The target is a peptidoglycan binding-like domain-containing protein from Calditerricola satsumensis.

Target sequence: MVIDGPLFGYAGVEYRKLVRGDRGSLVVLVQNRLRAAGYYKGSCHGVFDGATEYAVKRFQRAWGLPVTGLIGWQDYVALGLIE

Starting antibody Fv, numbered sequentially along its heavy (H:) and light (L:) chains: VH: DVQLQESGPSLVKPSQTLSLTCSVTGDSITLSVWSWIRKFPGNRLEYMGYVNPAGITYYNPSLKSRISITRDTSKNQYYLDLNSVTTEDTATYYCANQLQGYWGQGTLVTVSA VL: DIVLTQSPATLSVTPGNSVSLSCRASQSVSILIHWYQQKSHESPRLLIKFTNTLESGIPSRFSGSGSGTDFTLSINSVETEDFGMYFCQQFRYNTFTFGGGTKLEIK

Predicted structure:
Amino acid sequence: MVIDGPLFGYAGVEYRKLVRGDRGSLVVLVQNRLRAAGYYKGSCHGVFDGATEYAVKRFQRAWGLPVTGLIGWQDYVALGLIE
Amino acid sequence: DVQLQESGPSLVKPSQTLSLTCSVTGDSITLSVWSWIRKFPGNRLEYMGYVNPAGITYYNPSLKSRISITRDTSKNQYYLDLNSVTTEDTATYYCANQLQGYWGQGTLVTVSA
Amino acid sequence: DIVLTQSPATLSVTPGNSVSLSCRASQSVSILIHWYQQKSHESPRLLIKFTNTLESGIPSRFSGSGSGTDFTLSINSVETEDFGMYFCQQFRYNTFTFGGGTKLEIK
């Protein structure tokens, strides 16, 4: 499993689905986790672009998650971003 | 459908290197996490390590100085090398994508003088 | 390092009765637990993903529950084909630790 830090980190941070076109700090965290595991090669700029979506799909396929290209609850858990 | 098959020696002498091959059909080894797992006498399972789609490896710390996992994407194979074996390394070795439920049939490797 | 303790080590049951198998983690693994069955002379078989998601083709008498450190595999009305070893595996940490297993045998 990709584990880059504590999986309980976001008390008080509102979880939300991330899709192509979204931006912000949650996108940066996702990009960082995907890059650490080698799925993402770009900078962690906080824009859920096509390269980010492609990396999400590669991660999902590798881990046996639904290959949606979106970040939902199971994806956050598998990336170690929530409990 | 995904199939995995281990191949390699069934007998290895102490201090030698145990080398195994996993041949994968039905999926590309560049698309998933591919693992080596062993079962000791007495039915205890030990996770040994993986190689991910980017070719990045992770090794169990208890084996870290002795283990190497590599792959050949053109042959769709990945490999286990375990150095400096002792009789305590006697086990059935599995290659697997266990997170998705795919396992090889396992190969018994005995370490004996 | 993380330890998964499965209990009991051996569980004897008469077919038709229900059982629960325990897996306890030494620290939280969230919901990142899979359950496997291994019968004699066979490779392990994935039963339950992510604590409680039944794998395709697995009978509905199997179910999983728990979170954090305490996890349970339940088999409602055990059938003779269910006897064998059961293992939990965590994958929150890269060690991907297996539990020591529970042997389910006929009483």

All structures and binding outcomes described here are computed predictions, and none comes from an assay.

The first mutant is L:L32D + L:F91Y + L:F96R. In the starting design, L:Leu32 of CDR-L1 rests against the target's Val77, while L:Phe91 and L:Phe96 of CDR-L3 both meet its Trp63. The combination is predicted to reduce affinity sharply, and the starting design remains the current lead. No reliable pose emerges. Two charges replace hydrophobic side chains that faced nonpolar partners, and the cost of stripping water from them is a plausible cause, although no single mutation can be blamed.

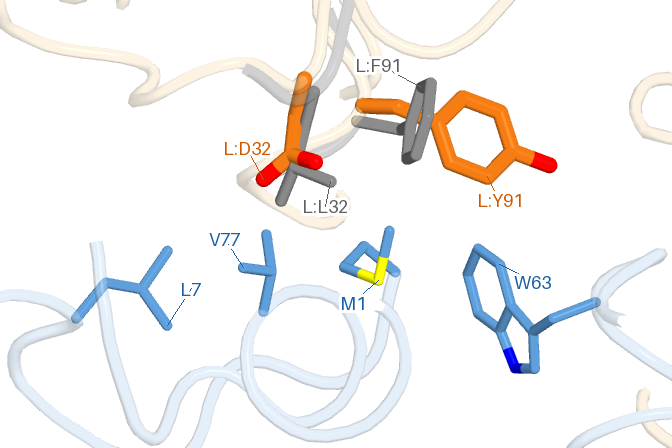
L:L32D and L:F91Y laid onto the earlier pose near Trp63 and Val77, with old side chains in gray, new ones in orange and target residues in blue. Only one of the repeated predictions is pictured each time, with dashes for its possible hydrogen bonds; the text goes by what most predictions agree on, which may be fewer bonds.

In H:A54G + H:T57I + H:Q100H, two mutations fall in CDR-H2, where H:Ala54 contacts the target's Gly38 and H:Thr57 has no stable partner. H:Gln100 of CDR-H3 hydrogen-bonds to the backbone of Arg61 and lies against Gly64. In the modelled complex, this mutant is predicted to bind about as favorably as the current lead, and it is not retained. Histidine reproduces both glutamine contacts, H:Gly54 only grazes Gly38 and Arg58, and H:Ile57 stays clear of the target. H:Ile56 gains a contact with Ala37, but the exchanges appear to balance.

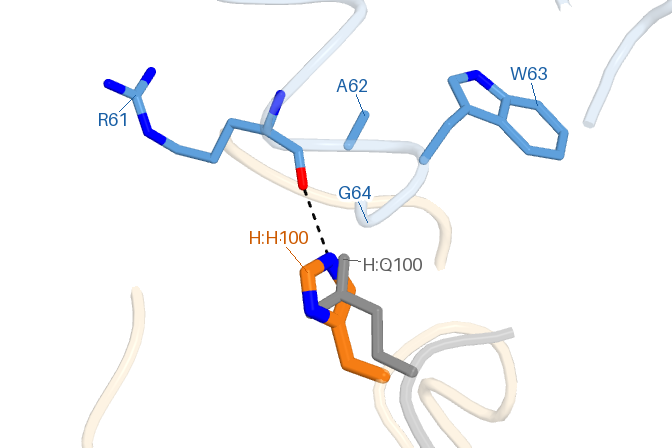
H:Q100H beside target residues Arg61, Trp63 and Gly64.

L:R92S + L:F96D alters two CDR-L3 residues: L:Arg92, which forms a salt bridge with the target's Glu83, and L:Phe96, a partner of Trp63. Relative to the current lead, the pair makes the predicted interaction much weaker and is discarded. The complex cannot be modelled with confidence. Serine cannot sustain an ion pair, and aspartate, like arginine before it, is probably a poor neighbor for an indole ring.

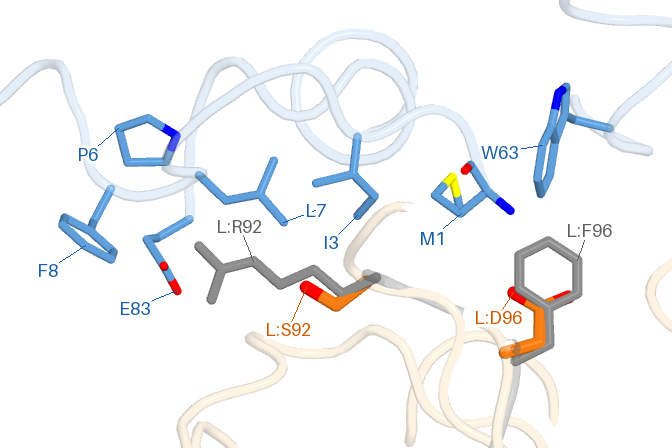
L:R92S and L:F96D laid onto the earlier pose, near Trp63 and Glu83.

H:L99M + L:F91L replaces two residues that touch the target's Trp63, H:Leu99 in CDR-H3 and L:Phe91 in CDR-L3. The pair is predicted to enhance affinity and becomes the current lead. The pose shifts, with H:Met99 remaining on Trp63 and L:Leu91 losing steady contact. H:Tyr50 now reaches Trp63, H:Ile56 reaches Ala37, and H:Val33 forms a backbone-to-backbone hydrogen bond with Ala62, while the bonds from H:Gln100 to Arg61 and from L:Ser28 to Glu83 disappear. Flexible methionine and smaller leucine may together let the heavy chain settle more closely around the tryptophan.

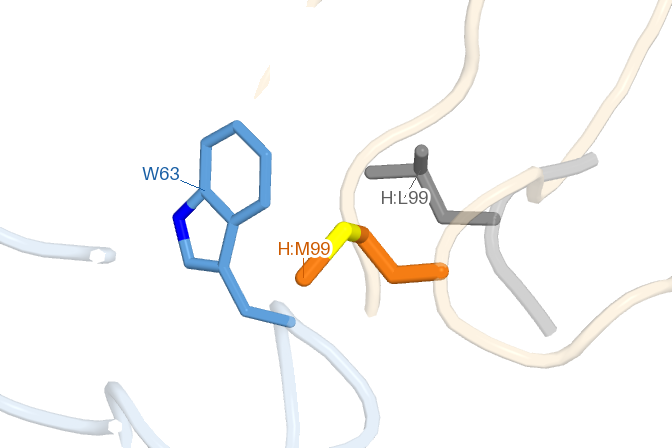
H:L99M next to the target's Trp63.

The single mutation L:I31F changes a CDR-L1 isoleucine that, in this pose, leans on the target's Trp73. The mutant is predicted to bind more favorably than the current lead and takes its place. L:Phe31 spans Trp73, Gln74 and Val77, suggesting that a broad ring covers this helical surface better than a short branched chain. The pose moves again, at the expense of the H:Val33 backbone bond and of the contacts of H:Leu31 with Arg61 and L:Phe50 with Gln74.

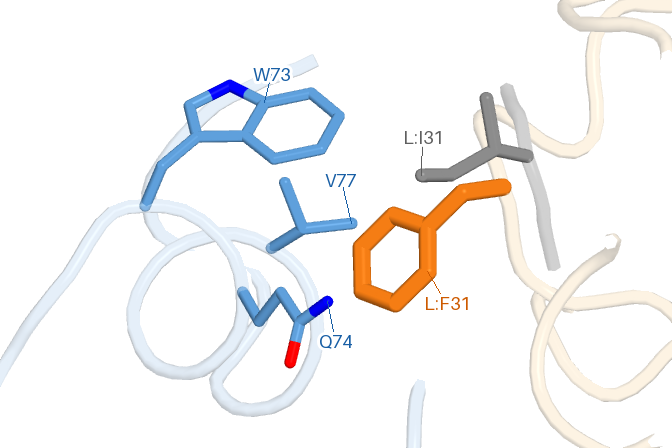
L:I31F with Trp73, Gln74 and Val77, the old binder laid onto the new pose.

H:V33I lengthens a CDR-H1 side chain that sits against the target's Ala62 and Trp63. The computed interaction is neither clearly stronger nor weaker, so the current lead stands. Isoleucine keeps both partners, and H:Gln100 recovers its bond to the Arg61 backbone as H:Tyr50 leaves Trp63. The site seems to accommodate an extra carbon without profiting from it.

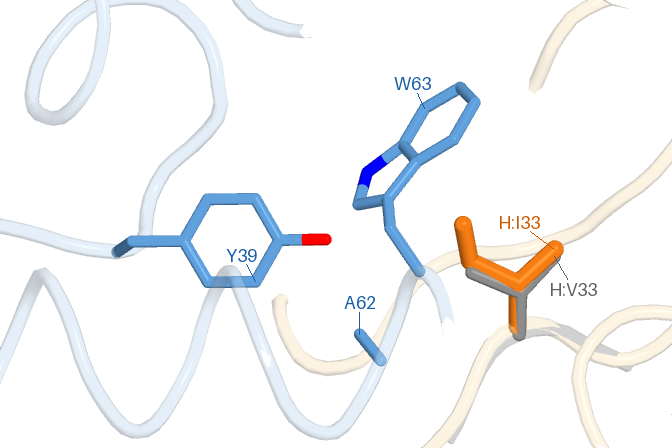
H:V33I among target residues Tyr39, Ala62 and Trp63.

H:S32N + H:Q100N + L:S30D involves three lightly engaged residues. H:Ser32 of CDR-H1 skims the target's Ala62, H:Gln100 skims Arg61, and L:Ser30 of CDR-L1 lies at the edge of Trp73, Val77 and Glu83. A large loss of affinity is predicted, and the mutant is set aside. With no dependable pose, the cause is uncertain, but aspartate would bring a negative charge close to both a nonpolar patch and Glu83.

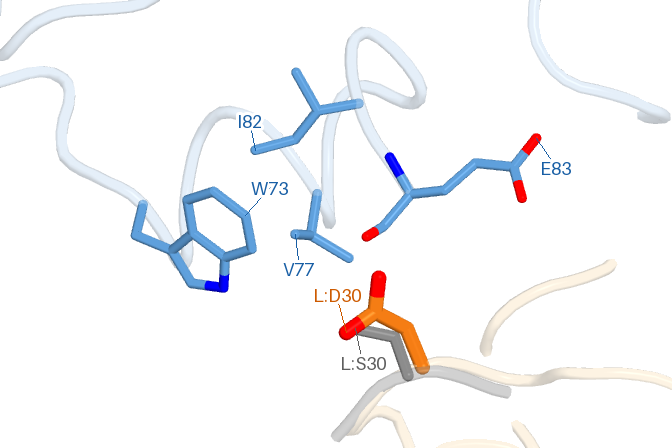
L:S30D near target residues Trp73, Val77 and Glu83.

In H:I56L + L:F50L + L:N94K, the original H:Ile56 of CDR-H2 contacts the target's Ala37, L:Phe50 of CDR-L2 covers Gly64 and Leu65, and L:Asn94 of CDR-L3 brushes Met1, Asp4 and Gly5. From simulations of the complex, this mutant is expected to bind less favorably than the current lead and is dropped. H:Leu56 keeps Ala37, L:Lys94 settles against Ile3 and Asp4, and Arg61 gains a salt bridge from H:Asp27 and a contact from H:Leu31. However, L:Leu50 hardly reaches Leu65, and L:Lys49 loses its hydrogen bond to the Gly64 backbone. The loosened hold on this loop may outweigh the gains.

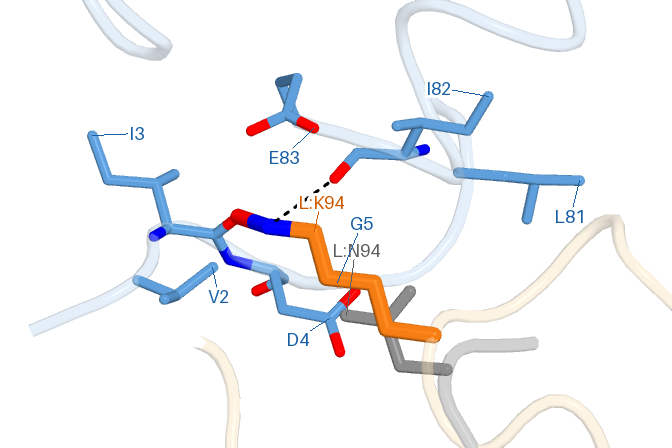
L:N94K near target residues Ile3, Asp4 and Gly5.

H:Y50F + H:I56Y + H:M99F acts on H:Tyr50, which hydrogen-bonds to the target's Asp4 and touches Trp63, on H:Ile56 at Ala37, and on H:Met99 at Trp63. The modelled interaction becomes far weaker, and the current lead is kept. No trustworthy pose is obtained. The mutations remove a hydrogen-bonding hydroxyl and put rigid rings in place of two aliphatic chains, so lost bonding or crowding could be responsible.

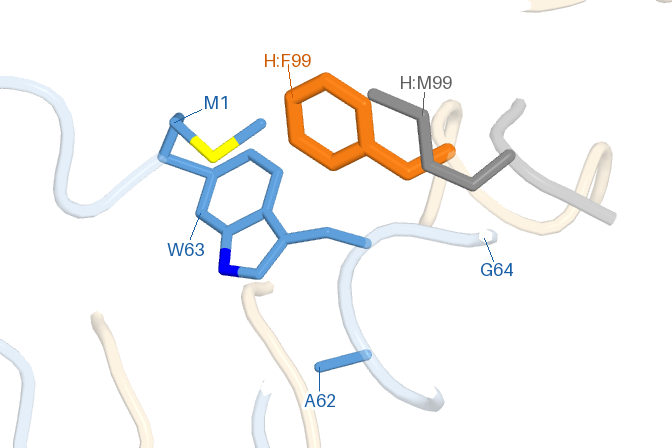
H:M99F beside target residues Ala62, Trp63 and Gly64.

H:V33I + H:A54G + H:Q100H brings together three mutations seen earlier. In the current lead, H:Val33 contacts the target's Ala62 and Trp63, H:Ala54 contacts Gly38, and H:Gln100 only just reaches Arg61. This combination is predicted to enhance affinity, and all three mutations are carried forward. H:Ile33 keeps its partners, H:Gly54 lightly touches Gly38 and Arg58, and H:His100 hydrogen-bonds to the Arg61 backbone, while H:Tyr50 loses Trp63. That bond may help, yet it also returned with H:V33I alone, without benefit. Since all three previously appeared in neutral mutants, their value seems to depend on one another or on the surrounding sequence.

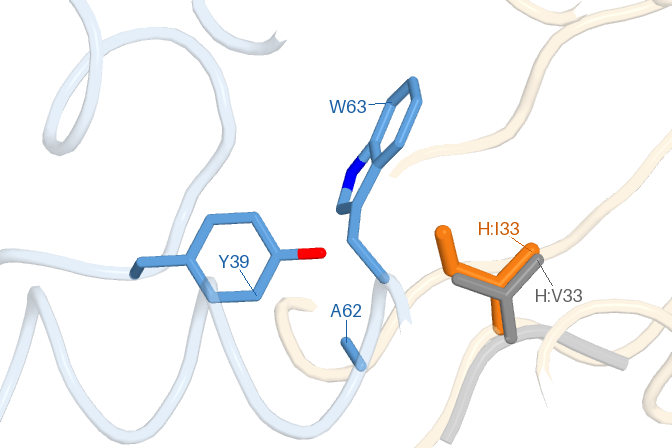
H:V33I shown with Tyr39, Ala62 and Trp63 of the target.

H:N52F replaces the CDR-H2 asparagine that hydrogen-bonds to the backbone of the target's Ala37. The mutant is predicted to bind far less favorably than the current lead and is rejected. Phenylalanine cannot form this bond and makes only a glancing contact with Tyr39. As the sole change, it gives direct evidence about this position, which probably needs a compact polar group to meet the exposed backbone at a helix end.

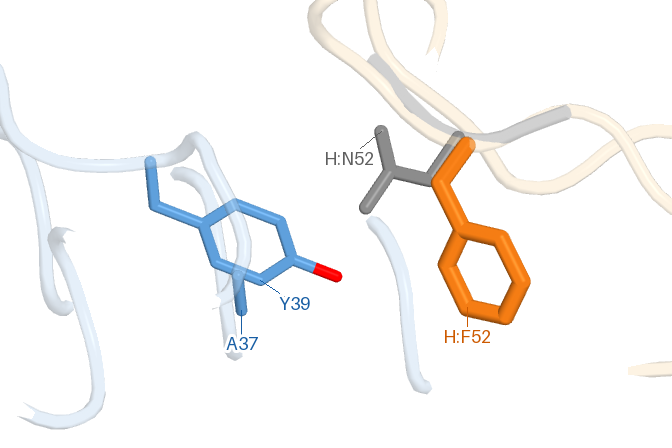
H:N52F near target residues Ala37 and Tyr39.

L:E55M + L:F96W changes L:Glu55 of CDR-L2, which has no lasting target contact, and L:Phe96, which lies against the target's Trp63. The predicted interaction is stronger, making this mutant the current lead. L:Trp96 stays on Trp63, while H:Met99 gains Ala62 and H:His100 gains Gly64. The larger ring plausibly fills the space around the target tryptophan better. L:Met55 remains out of contact, though an indirect benefit from removing the charge cannot be excluded.

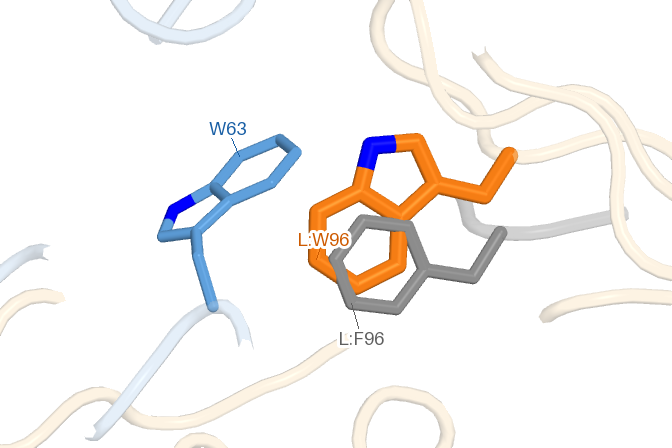
L:F96W against the target's Trp63.

In L:S28D + L:F31M + L:R92K, the outgoing L:Ser28 is marginally in contact with the target's Glu83, L:Phe31 rests on Gln74 and Val77, and L:Arg92 now hydrogen-bonds to the Ile82 backbone. The set is predicted to reduce affinity and is not adopted. L:Lys92 forms a salt bridge with Glu83, but L:Asp28 places a like charge near the same glutamate, and L:Met31 has no stable partner. Repulsion and lost ring packing probably cost more than the ion pair provides.

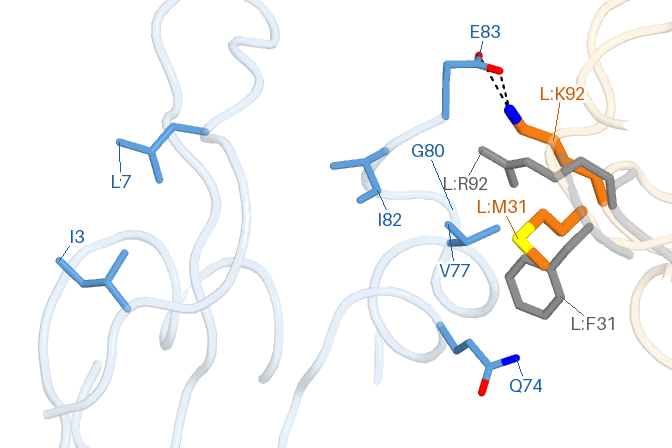
L:R92K and L:F31M with target residues Gln74, Val77, Ile82 and Glu83.

L:L32A + L:Y93R shortens the leucine on the target's Val77 and replaces a CDR-L3 tyrosine that grazes Glu83. The mutant is expected, from the simulated complex, to bind less favorably than the current lead, which is retained. L:Arg93 pairs with Glu83, whereas L:Ala32 no longer holds Val77. Again, a salt bridge to this terminal residue, likely weakened by surrounding water, appears not to compensate for lost hydrophobic contact.

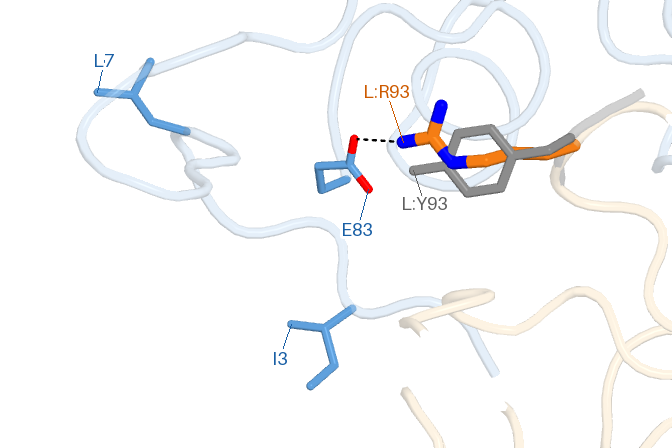
L:Y93R near target residues Ile3, Leu7 and Glu83.

H:D27R + H:L31I + H:S32E remodels CDR-H1, where H:Asp27 forms a salt bridge with the target's Arg61, H:Leu31 lies against the same arginine, and H:Ser32 just reaches Ala62. The computed interaction is essentially unchanged, and the mutant is not kept. H:Arg27 disengages, H:Ile31 only brushes Arg61 and Ala62, and H:Glu32 contacts Ala62 as H:Met99 lets go of it. The contacts do not readily explain this tolerance, but the salt bridge appears dispensable.

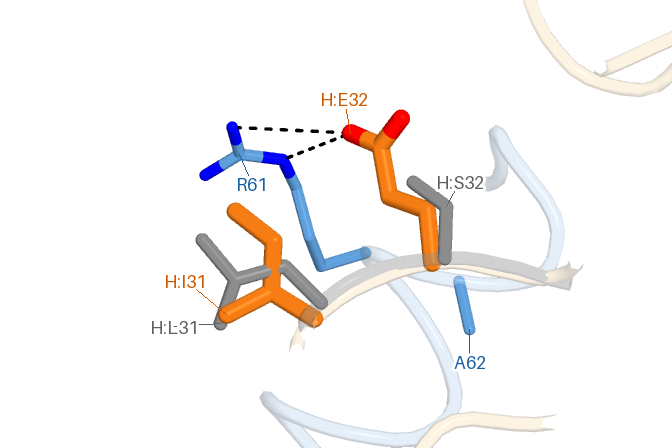
H:L31I and H:S32E beside target residues Arg61 and Ala62.

L:F31Y adds a hydroxyl to the ring that covers the target's Gln74 and Val77. The mutation is predicted to be roughly neutral for affinity, and phenylalanine stays. L:Tyr31 contacts Trp73, Gln74 and Val77 and hydrogen-bonds to the Gln74 backbone. The new bond may merely repay the hydroxyl's lost hydration, leaving the ring as the useful feature.

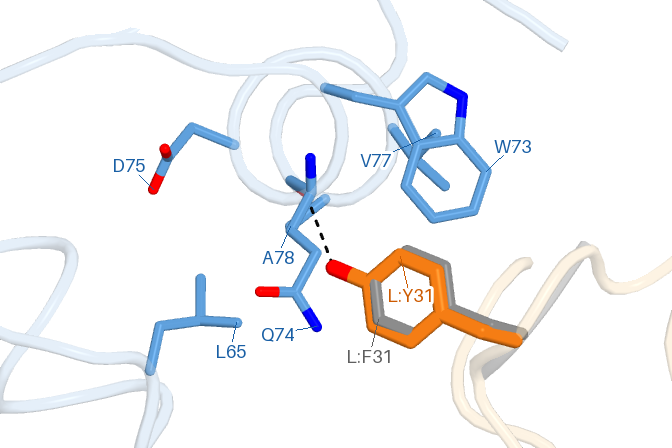
L:F31Y with target residues Trp73, Gln74 and Val77.

The best design overall therefore carries H:V33I + H:A54G + H:L99M + H:Q100H + L:I31F + L:E55M + L:F91L + L:F96W. It is predicted to bind far better than the starting design, with a confidently modelled interface.

Final sequence: VH: DVQLQESGPSLVKPSQTLSLTCSVTGDSITLSIWSWIRKFPGNRLEYMGYVNPGGITYYNPSLKSRISITRDTSKNQYYLDLNSVTTEDTATYYCANQMHGYWGQGTLVTVSA VL: DIVLTQSPATLSVTPGNSVSLSCRASQSVSFLIHWYQQKSHESPRLLIKFTNTLMSGIPSRFSGSGSGTDFTLSINSVETEDFGMYFCQQLRYNTWTFGGGTKLEIK

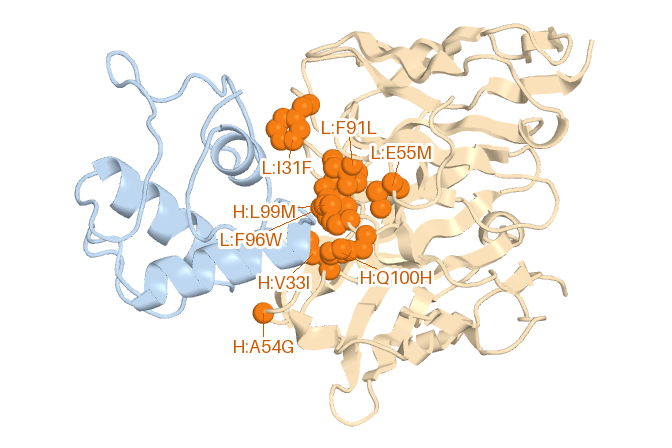
The whole final complex, with the target in pale blue, the binder in pale orange and side chains that differ from the start as orange spheres.

Against this target, the predictions favor a hydrophobic enclosure for Ala62 and Trp63, built from aliphatic side chains at H:33 and H:99 and a large aromatic at L:96. They favor a second nonpolar patch over Gln74 and Val77, with phenylalanine or tyrosine at L:31 and leucine at L:32, and an aromatic at L:50 for Leu65. The polar contacts that persist are largely to the target's backbone: H:Asn52 to Ala37, H:His100 to Arg61, L:Lys49 to Gly64 and L:Arg92 to Ile82. The clearest single-mutation evidence supports the ring at L:31 and the asparagine at H:52, while most other preferences are inferred from combinations.

The predictions disfavor a bulky nonpolar residue at H:52, charges at L:32 or L:96, acidic residues near Glu83, and the introduction of rings at H:56 and H:99 together. They also give no support to trading hydrophobic packing on the target's helices for a salt bridge at the edge of the site.